User: My target is a toxin from Piscirickettsia salmonis, possibly just one domain of it, and my binder is a 70-residue minibinder.

Target sequence: MHIEWSEEKNKKLKAERGFSFEDVVAAISLGKLLDNRAHPNPEYQHQNIAVVNIEGYAVMVPYVTKEDGTLFLKTAYPSRKATKHYLGEGDD

Starting binder: GNYPYSDYQFFDEDEIKAAVKKRGDASEETLLDIMDDYYDAAMAERKKGKKLSLAEKEAILQEVIDRYLN

This is the structural model for those sequences.
């Protein structure tokens, strides 16, 4: 599985959110992928949103799949709704 | 640049931030909620099998922003 991103975007993530696309990839490698959300209509494009557990938060990762199967990560942001949905139940 | 290989129909994060800034000040927390709601709404419209026009993408985003800003 090949994963790519913009290094300019990655620098902004580190500066603004305190995590990086490398952290996303590392979390997936450790089995922290929570979901791959509903595909858009496949007729026109391959856009998905991955949901990844990073340090107890659900991080949403919009991405596109290139023709060669490479995933291009567009951004990554923590979601309060997704954290409650995927991670909030177990520690009541 | 940051989008070399596909026709990305959703507004990206920078476009969403710019639209929010035109409407007013928002905390980072509010921006993230807007982005999350926007992607949910955009994905739901795409599942109907319709390619979104620019006007439709903008209408969805503005409706989501309306939930948080006046």
């Amino acid at each position: 599985m090949h994963i790519e991103w913009s290094e300019e975007k990655n620098k902004k993530l580190k500066a603004e959110r305190g995590f990086s696309f490398e952290d996303v990839v590392a979390a997936i490698s450790l089995g922290k992928l929570l979901d791959n959300r509903a595909h858009p209509n496949p007729e026109y494009q391959h856009q998905n949103i991955a949901v990844v557990n990073i340090e107890g938060y659900a991080v949403m990762v919009p991405y596109v799949t290139k023709e060669d199967g490479t995933l291009f990560l567009k951004t990554a942001y923590p979601s309060r709704k997704a954290t409650k949905h995927y991670l909030g139940e177990g520690d009541d | 640049g940051n989008y070399p290989y596909s026709d990305y129909q959703f507004f990206d994060e920078d476009e969403i931030k710019a639209a929010v800034k035109k409407r007013g000040d928002a905390s980072e927390e509010t921006l993230l909620d807007i982005m999350d709601d926007y992607y949910d709404a955009a994905m739901a419209e795409r599942k109907k099998g319709k390619k979104l026009s620019l006007a439709e993408k903008e209408a969805i985003l503005q409706e989501v922003i309306d939930r948080y800003l006046n």

What is the site like?

Advisor: It mixes charged and greasy surfaces. The target offers positive side chains at K9, R17, R37, K74, R80 and K81, nonpolar or aromatic ones at I49, P62, V64, F72 and Y77, and a largely polar stretch from H39 to Q47. All structures and binding effects here are computed predictions, not measurements. Each candidate is made from the baseline, meaning the best design so far, and compared with it. Edits always refer to the binder.

User: Should K47M go into the affinity-maturation round?

Advisor: Yes, it is predicted to boost binding. K47, on the binder's second helix, only grazes target H39, whereas methionine rests against both H39 and P40. A flexible, uncharged side chain probably suits those rings better than lysine does. K47M joins the baseline.

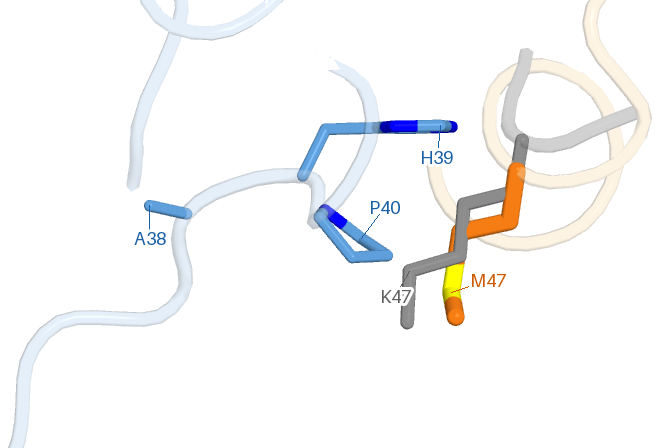
K47M, with the old side chain in gray, the new one in orange, and target A38, H39 and P40 in blue. Only one of the repeated predictions is pictured each time, with dashes for its possible hydrogen bonds; the text goes by what most predictions agree on, which may be fewer bonds.

User: What is the expected outcome of P4Y relative to that baseline?

Advisor: Binding is likely to be severely impaired. The loop proline has no steady target contact. Tyrosine reaches target V64 and F72, but the binder shifts and its Y5 leaves target H46. Proline may help by shaping the loop, a role the added contacts would not replace. P4 stays.

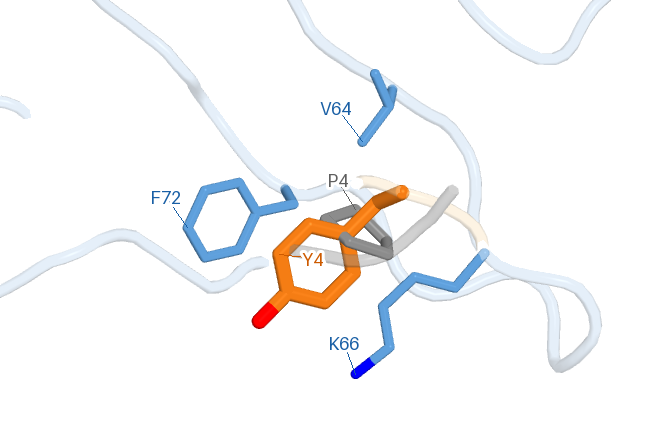
P4Y beside target V64, K66 and F72.

User: Does Y8F+D33L lose or gain affinity?

Advisor: It loses predicted affinity, so neither edit is kept. In the binder's loop, phenylalanine touches target Q47, V64 and K74 just as tyrosine does. On the second helix, leucine gives up the salt bridge from D33 to target R80 and finds no lasting partner. That is the more visible cost, though the edits are not tested separately.

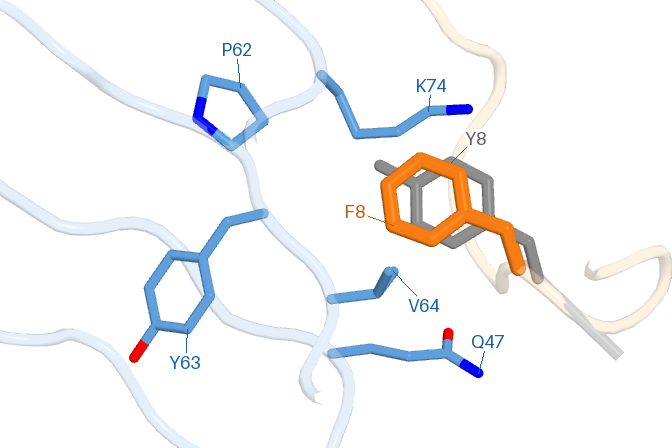
Y8F with nearby target residues, including Q47, V64 and K74.

User: Predict the consequence of D14N for target engagement.

Advisor: Much weaker engagement is expected. D14, on the binder's first helix, forms a salt bridge with target K9, and with asparagine the binder cannot be placed reliably. The two side chains are similar in size, which suggests that the negative charge matters. D14 stays.

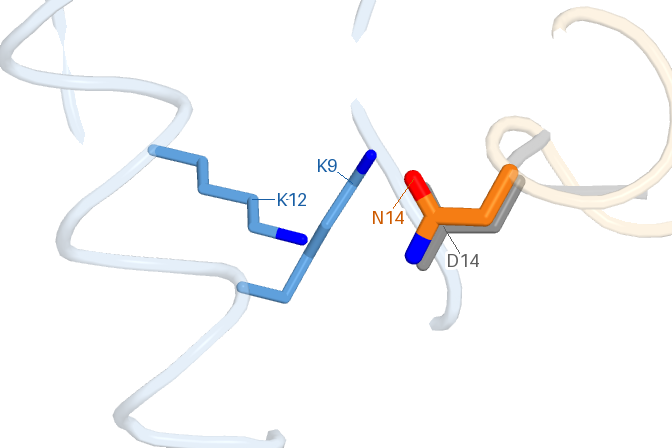
D14N laid onto the baseline's pose, near target K9 and K12.

User: Should G49P be carried forward?

Advisor: No, it is predicted to undermine binding badly, and the binder's placement becomes uncertain. G49 sits in a binder loop without a steady target partner, so contacts do not explain this. Glycine may allow a backbone turn that proline cannot make.

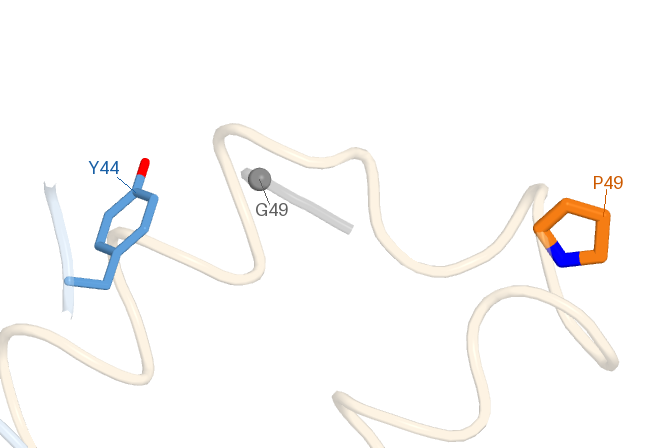
G49P laid onto the baseline's pose, near target Y44.

User: Report the expected outcome of Y3Q.

Advisor: Binding is likely comparable to the baseline. The loop tyrosine only brushes target K74, and glutamine makes no persistent contact, so there seems little to lose in this pose. With no advantage to the edit, Y3 remains.

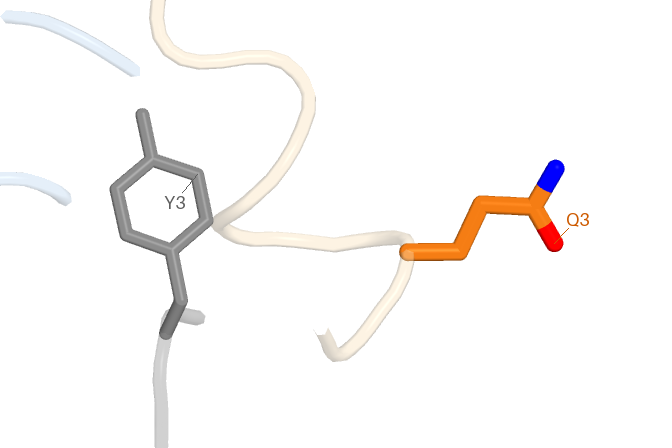
Y3Q, with the old binder laid onto the new pose and no target residue close enough to draw.

User: Does affinity rise or fall with D33Y+Y39V?

Advisor: Predicted affinity falls sharply, and no dependable pose emerges. Both positions lie on the second helix, where D33 pairs with target R80 and Y39 lies against target I49, P62 and Y77. The candidate removes a charge and shrinks a broad aromatic side chain. Either could be responsible, and neither is kept.

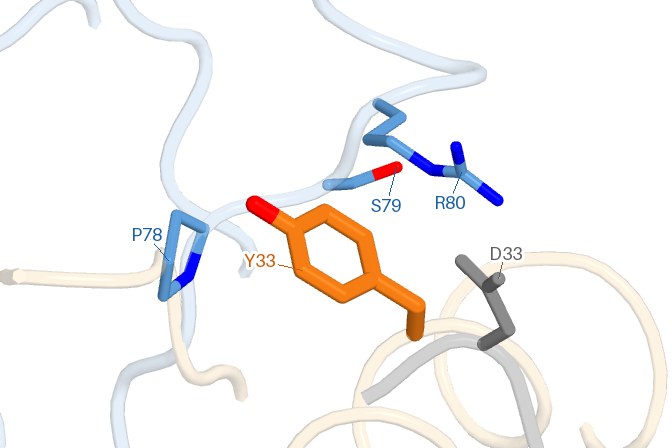
D33Y laid onto the baseline's pose, near target P78, S79 and R80.

User: What would D37E do to engagement?

Advisor: It is predicted to weaken it greatly. D37, on the second helix, forms a salt bridge with target K81, while glutamate hardly meets that lysine. The charge is unchanged, so the extra methylene probably puts it in a less useful place. The baseline keeps aspartate.

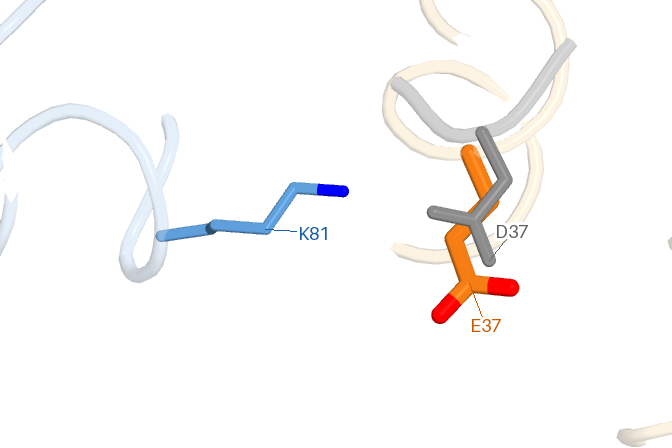
D37E beside target K81.

User: Does Q9N+E13S belong in the maturation round?

Advisor: No, modelled binding is far poorer, with no trustworthy placement. In the baseline, loop residue Q9 makes a backbone hydrogen bond to target Q47. E13, on the first helix, forms salt bridges with target K9 and R17, and both touches and hydrogen-bonds to target T75. Serine lacks the charge and reach for that network, a plausible cause, although shortening Q9 may contribute.

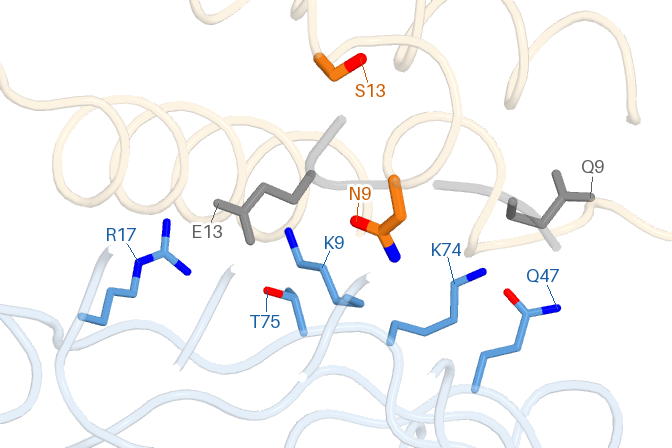
Q9N+E13S laid onto the baseline's pose, with target K9, R17, Q47, K74 and T75.

User: How is Y39E expected to compare with the baseline?

Advisor: Binding is likely impaired. Of tyrosine's target partners, I49, P62 and Y77, glutamate keeps only I49. The binder moves, bringing its Q9 against target H39 and its F10 against target N48 and I49. Meanwhile its D36 loses both the hydrogen bond and the packing with target Y77, and its D40 loses the salt bridge to target R37. A carboxylate seems a poor match for this greasy patch, and Y39 stays.

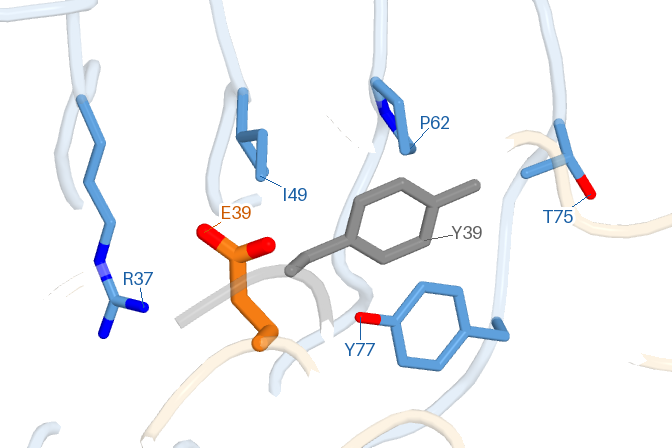
Y39E among target R37, I49, P62, T75 and Y77.

User: Is Y5I a gain or a loss in affinity?

Advisor: Neither, according to the prediction. The loop tyrosine leans on target H46, and isoleucine has no regular partner, so that contact appears dispensable. The baseline is unchanged.

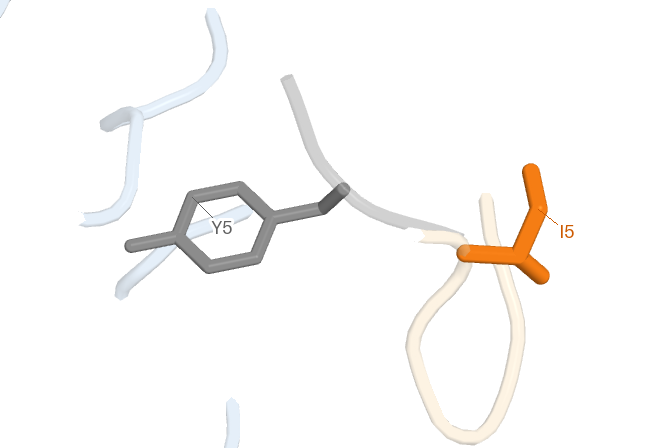
Y5I, with the old binder laid onto the new pose and no target residue near enough to show.

User: Predict how N2F+D12S affects engagement.

Advisor: Engagement is expected to be far weaker, and the pose is unresolved. Both are binder loop positions, with N2 just skimming target F72 and D12 just skimming target K74. Such faint contacts do not explain the loss, and the two edits cannot be told apart. Both are dropped.

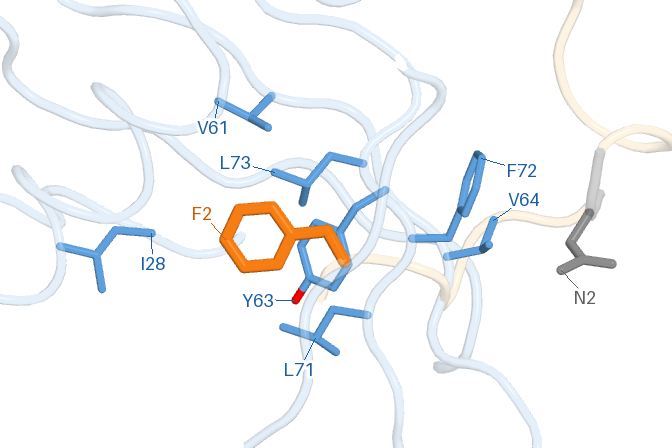
N2F laid onto the baseline's pose, with target residues including V64, L71 and F72.

User: Should D36F advance?

Advisor: No, it is predicted to damage binding heavily, leaving no reliable pose. D36, on the second helix, hydrogen-bonds to target Y77 and S79 while nestling against the Y77 ring. Phenylalanine cannot make those bonds and may be too bulky. An aromatic neighbour on the target does not necessarily call for an aromatic partner.

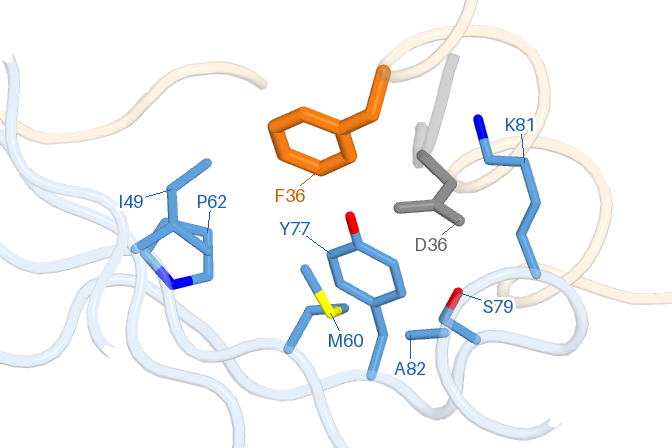
D36F laid onto the baseline's pose, with target residues including M60, Y77, S79 and K81.

User: What binding outcome is expected for K17R?

Advisor: Binding is likely impaired. On the first helix, lysine pairs with target E16 while lying near the like charges of target K9 and R17. Arginine keeps the salt bridge and remains near target R17, and binder Q9 gains contact with target Q47. These contacts do not clearly explain the decline, though the larger positive group may fit less comfortably. K17 stays.

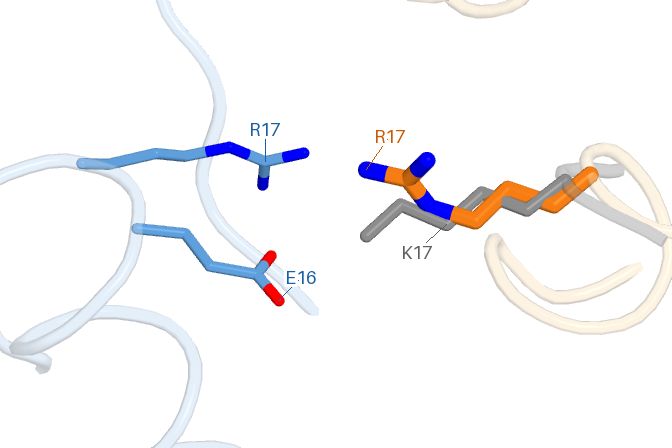
K17R beside target E16 and R17.

User: Does Y39S gain or lose affinity?

Advisor: It loses a great deal of predicted affinity and is set aside. The tyrosine covers target I49, P62 and Y77, while the serine candidate has no well-defined placement. A small polar side chain presumably leaves that patch uncovered. Together with Y39E, this points to a need for a large packing surface.

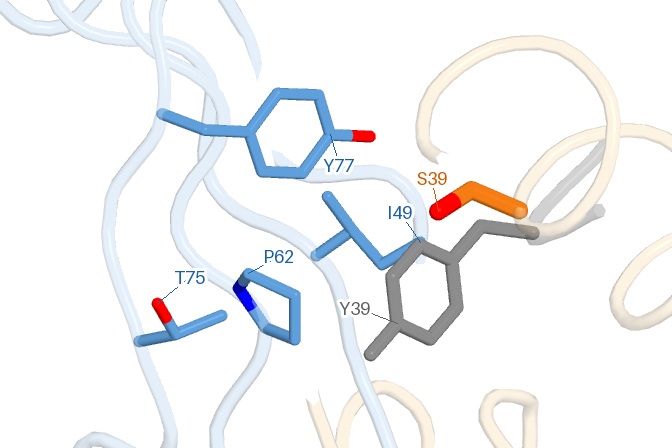
Y39S laid onto the baseline's pose, near target I49, P62, T75 and Y77.

User: What is the consequence of Y5T+R46Q for engagement?

Advisor: Stronger engagement is predicted. In the loop, threonine gives up the contact between Y5 and target H46. On the second helix, R46 lies against target H39 and Y44, with a backbone hydrogen bond to H39. Glutamine instead sits against target Y44 and Q45 and hydrogen-bonds to the backbone of target H46 and Q47.

Elsewhere, binder Y8 picks up target H46 and binder M43 gains target R37 and N48, although binder M47 loses target P40. An amide can both donate and accept hydrogen bonds, which may suit this exposed backbone, but neither edit is tested alone. Both join K47M in the baseline.

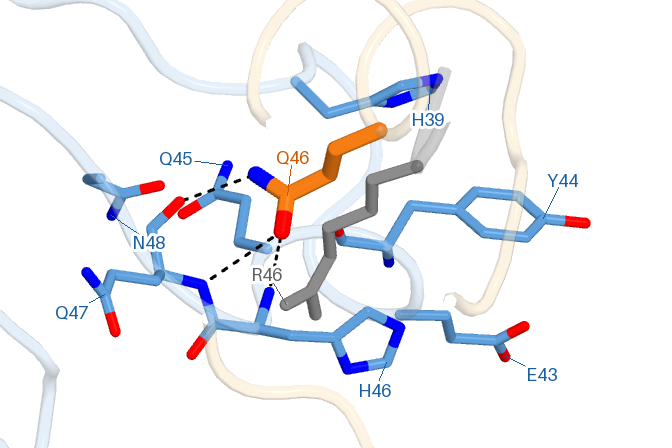
R46Q with target residues including H39, Y44, Q45, H46 and Q47.

User: Should M43F+Q46R go into the maturation round?

Advisor: No, it is expected to undermine binding severely. M43, on the second helix, fits against target R37, N48 and I49, whereas phenylalanine only grazes target H39 and Q47. Restoring arginine at binder position 46 keeps target Y44 but loses target Q45 and the backbone hydrogen bonds. The pose shifts, and binder Y8 leaves target H46. A rigid ring may fit poorly where methionine can bend, but the reversal could also contribute.

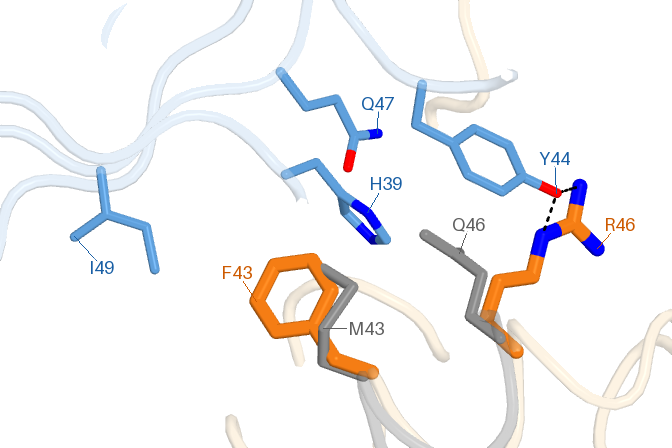
M43F+Q46R, with the old binder laid onto the new pose, near target H39, Y44, Q47 and I49.

User: Report the expected outcome of E13R+M47T.

Advisor: Binding is likely far below the baseline, with no credible pose. Arginine puts a positive charge where E13 pairs with target K9 and R17 and bonds to target T75, so repulsion is plausible. Threonine also shortens M47, which touches target H39 and makes a backbone hydrogen bond to it. Their shares of the loss are unknown, and neither is kept.

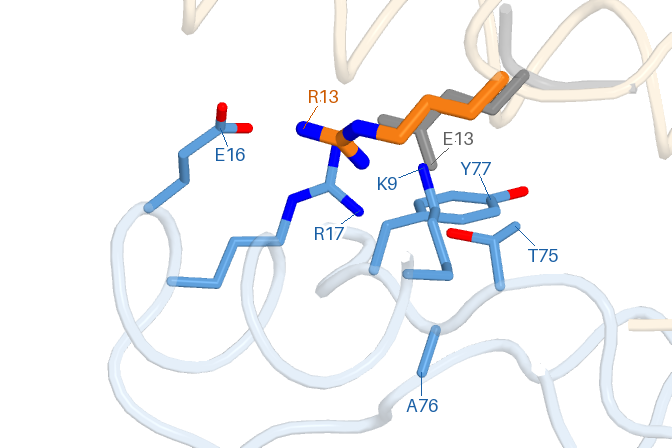
E13R laid onto the baseline's pose, with target residues including K9, R17 and T75.

User: Does E13D+D33S lose or gain affinity?

Advisor: It loses predicted affinity by a wide margin. The shorter aspartate keeps the salt bridge to target K9, loses target R17 and T75, and sits near the like charge of target E16. Serine gives up the bridge to target R80. As the binder shifts, its Y8 trades target H46 for Q47, V64 and a hydrogen bond to the N48 backbone, while its Y3 and F10 stop packing against target F72 and Q47, respectively. Lost reach and lost charge may both matter, and the baseline stands.

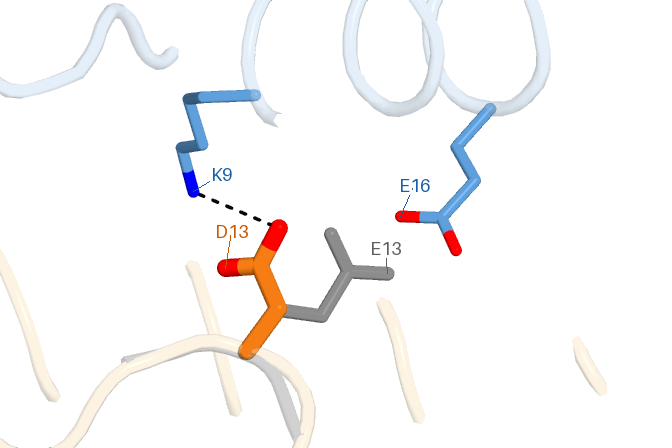
E13D, with the old binder laid onto the new pose, near target K9 and E16.

User: Which design is best overall?

Advisor: The one carrying Y5T+R46Q+K47M. It is predicted to bind far better than the starting design, and its interface is modelled with confidence.

Final binder: GNYPTSDYQFFDEDEIKAAVKKRGDASEETLLDIMDDYYDAAMAEQMKGKKLSLAEKEAILQEVIDRYLN

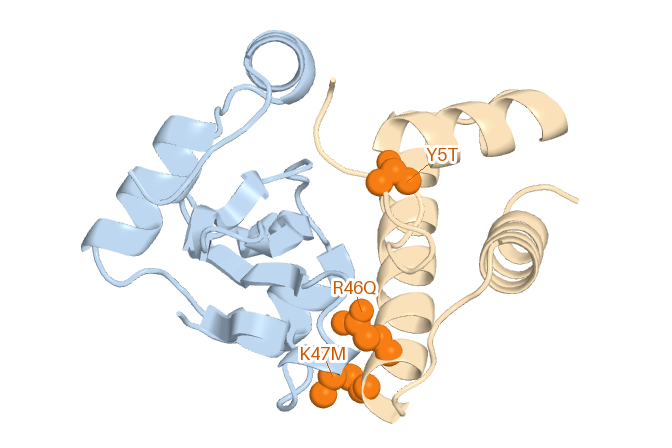
The whole final complex, with the target in pale blue, the binder in pale orange, and the side chains that differ from the start as orange spheres.

User: What does this target want from a binder?

Advisor: The predictions favor acidic side chains of suitable length facing the target's positive charges. Single edits support aspartate at binder positions 14 and 37, opposite target K9 and K81. Paired edits suggest keeping E13 for target K9, R17 and T75, and D33 for target R80. Binder E28 and D40 also form salt bridges, though no candidate tests them. Opposite target E16, lysine is preferred to arginine at position 17.

Around target Y77, they favor a small hydrogen-bonding side chain at binder position 36, aspartate, and a broad ring at 39, tyrosine, which also covers target I49 and P62. Along the target's stretch from R37 to I49, they favor flexible, uncharged binder residues: M47 against H39, Q46 bonding to the backbone, and M43 against R37, N48 and I49. Of those three, only M47 is supported by an edit made alone.

Binder positions 3 and 5 tolerate the replacements tried. The predictions argue against neutralizing, reversing or resizing the interface acids, making Y39 small or charged, and disturbing P4 or G49, which may shape the binder's loops without steadily touching the target.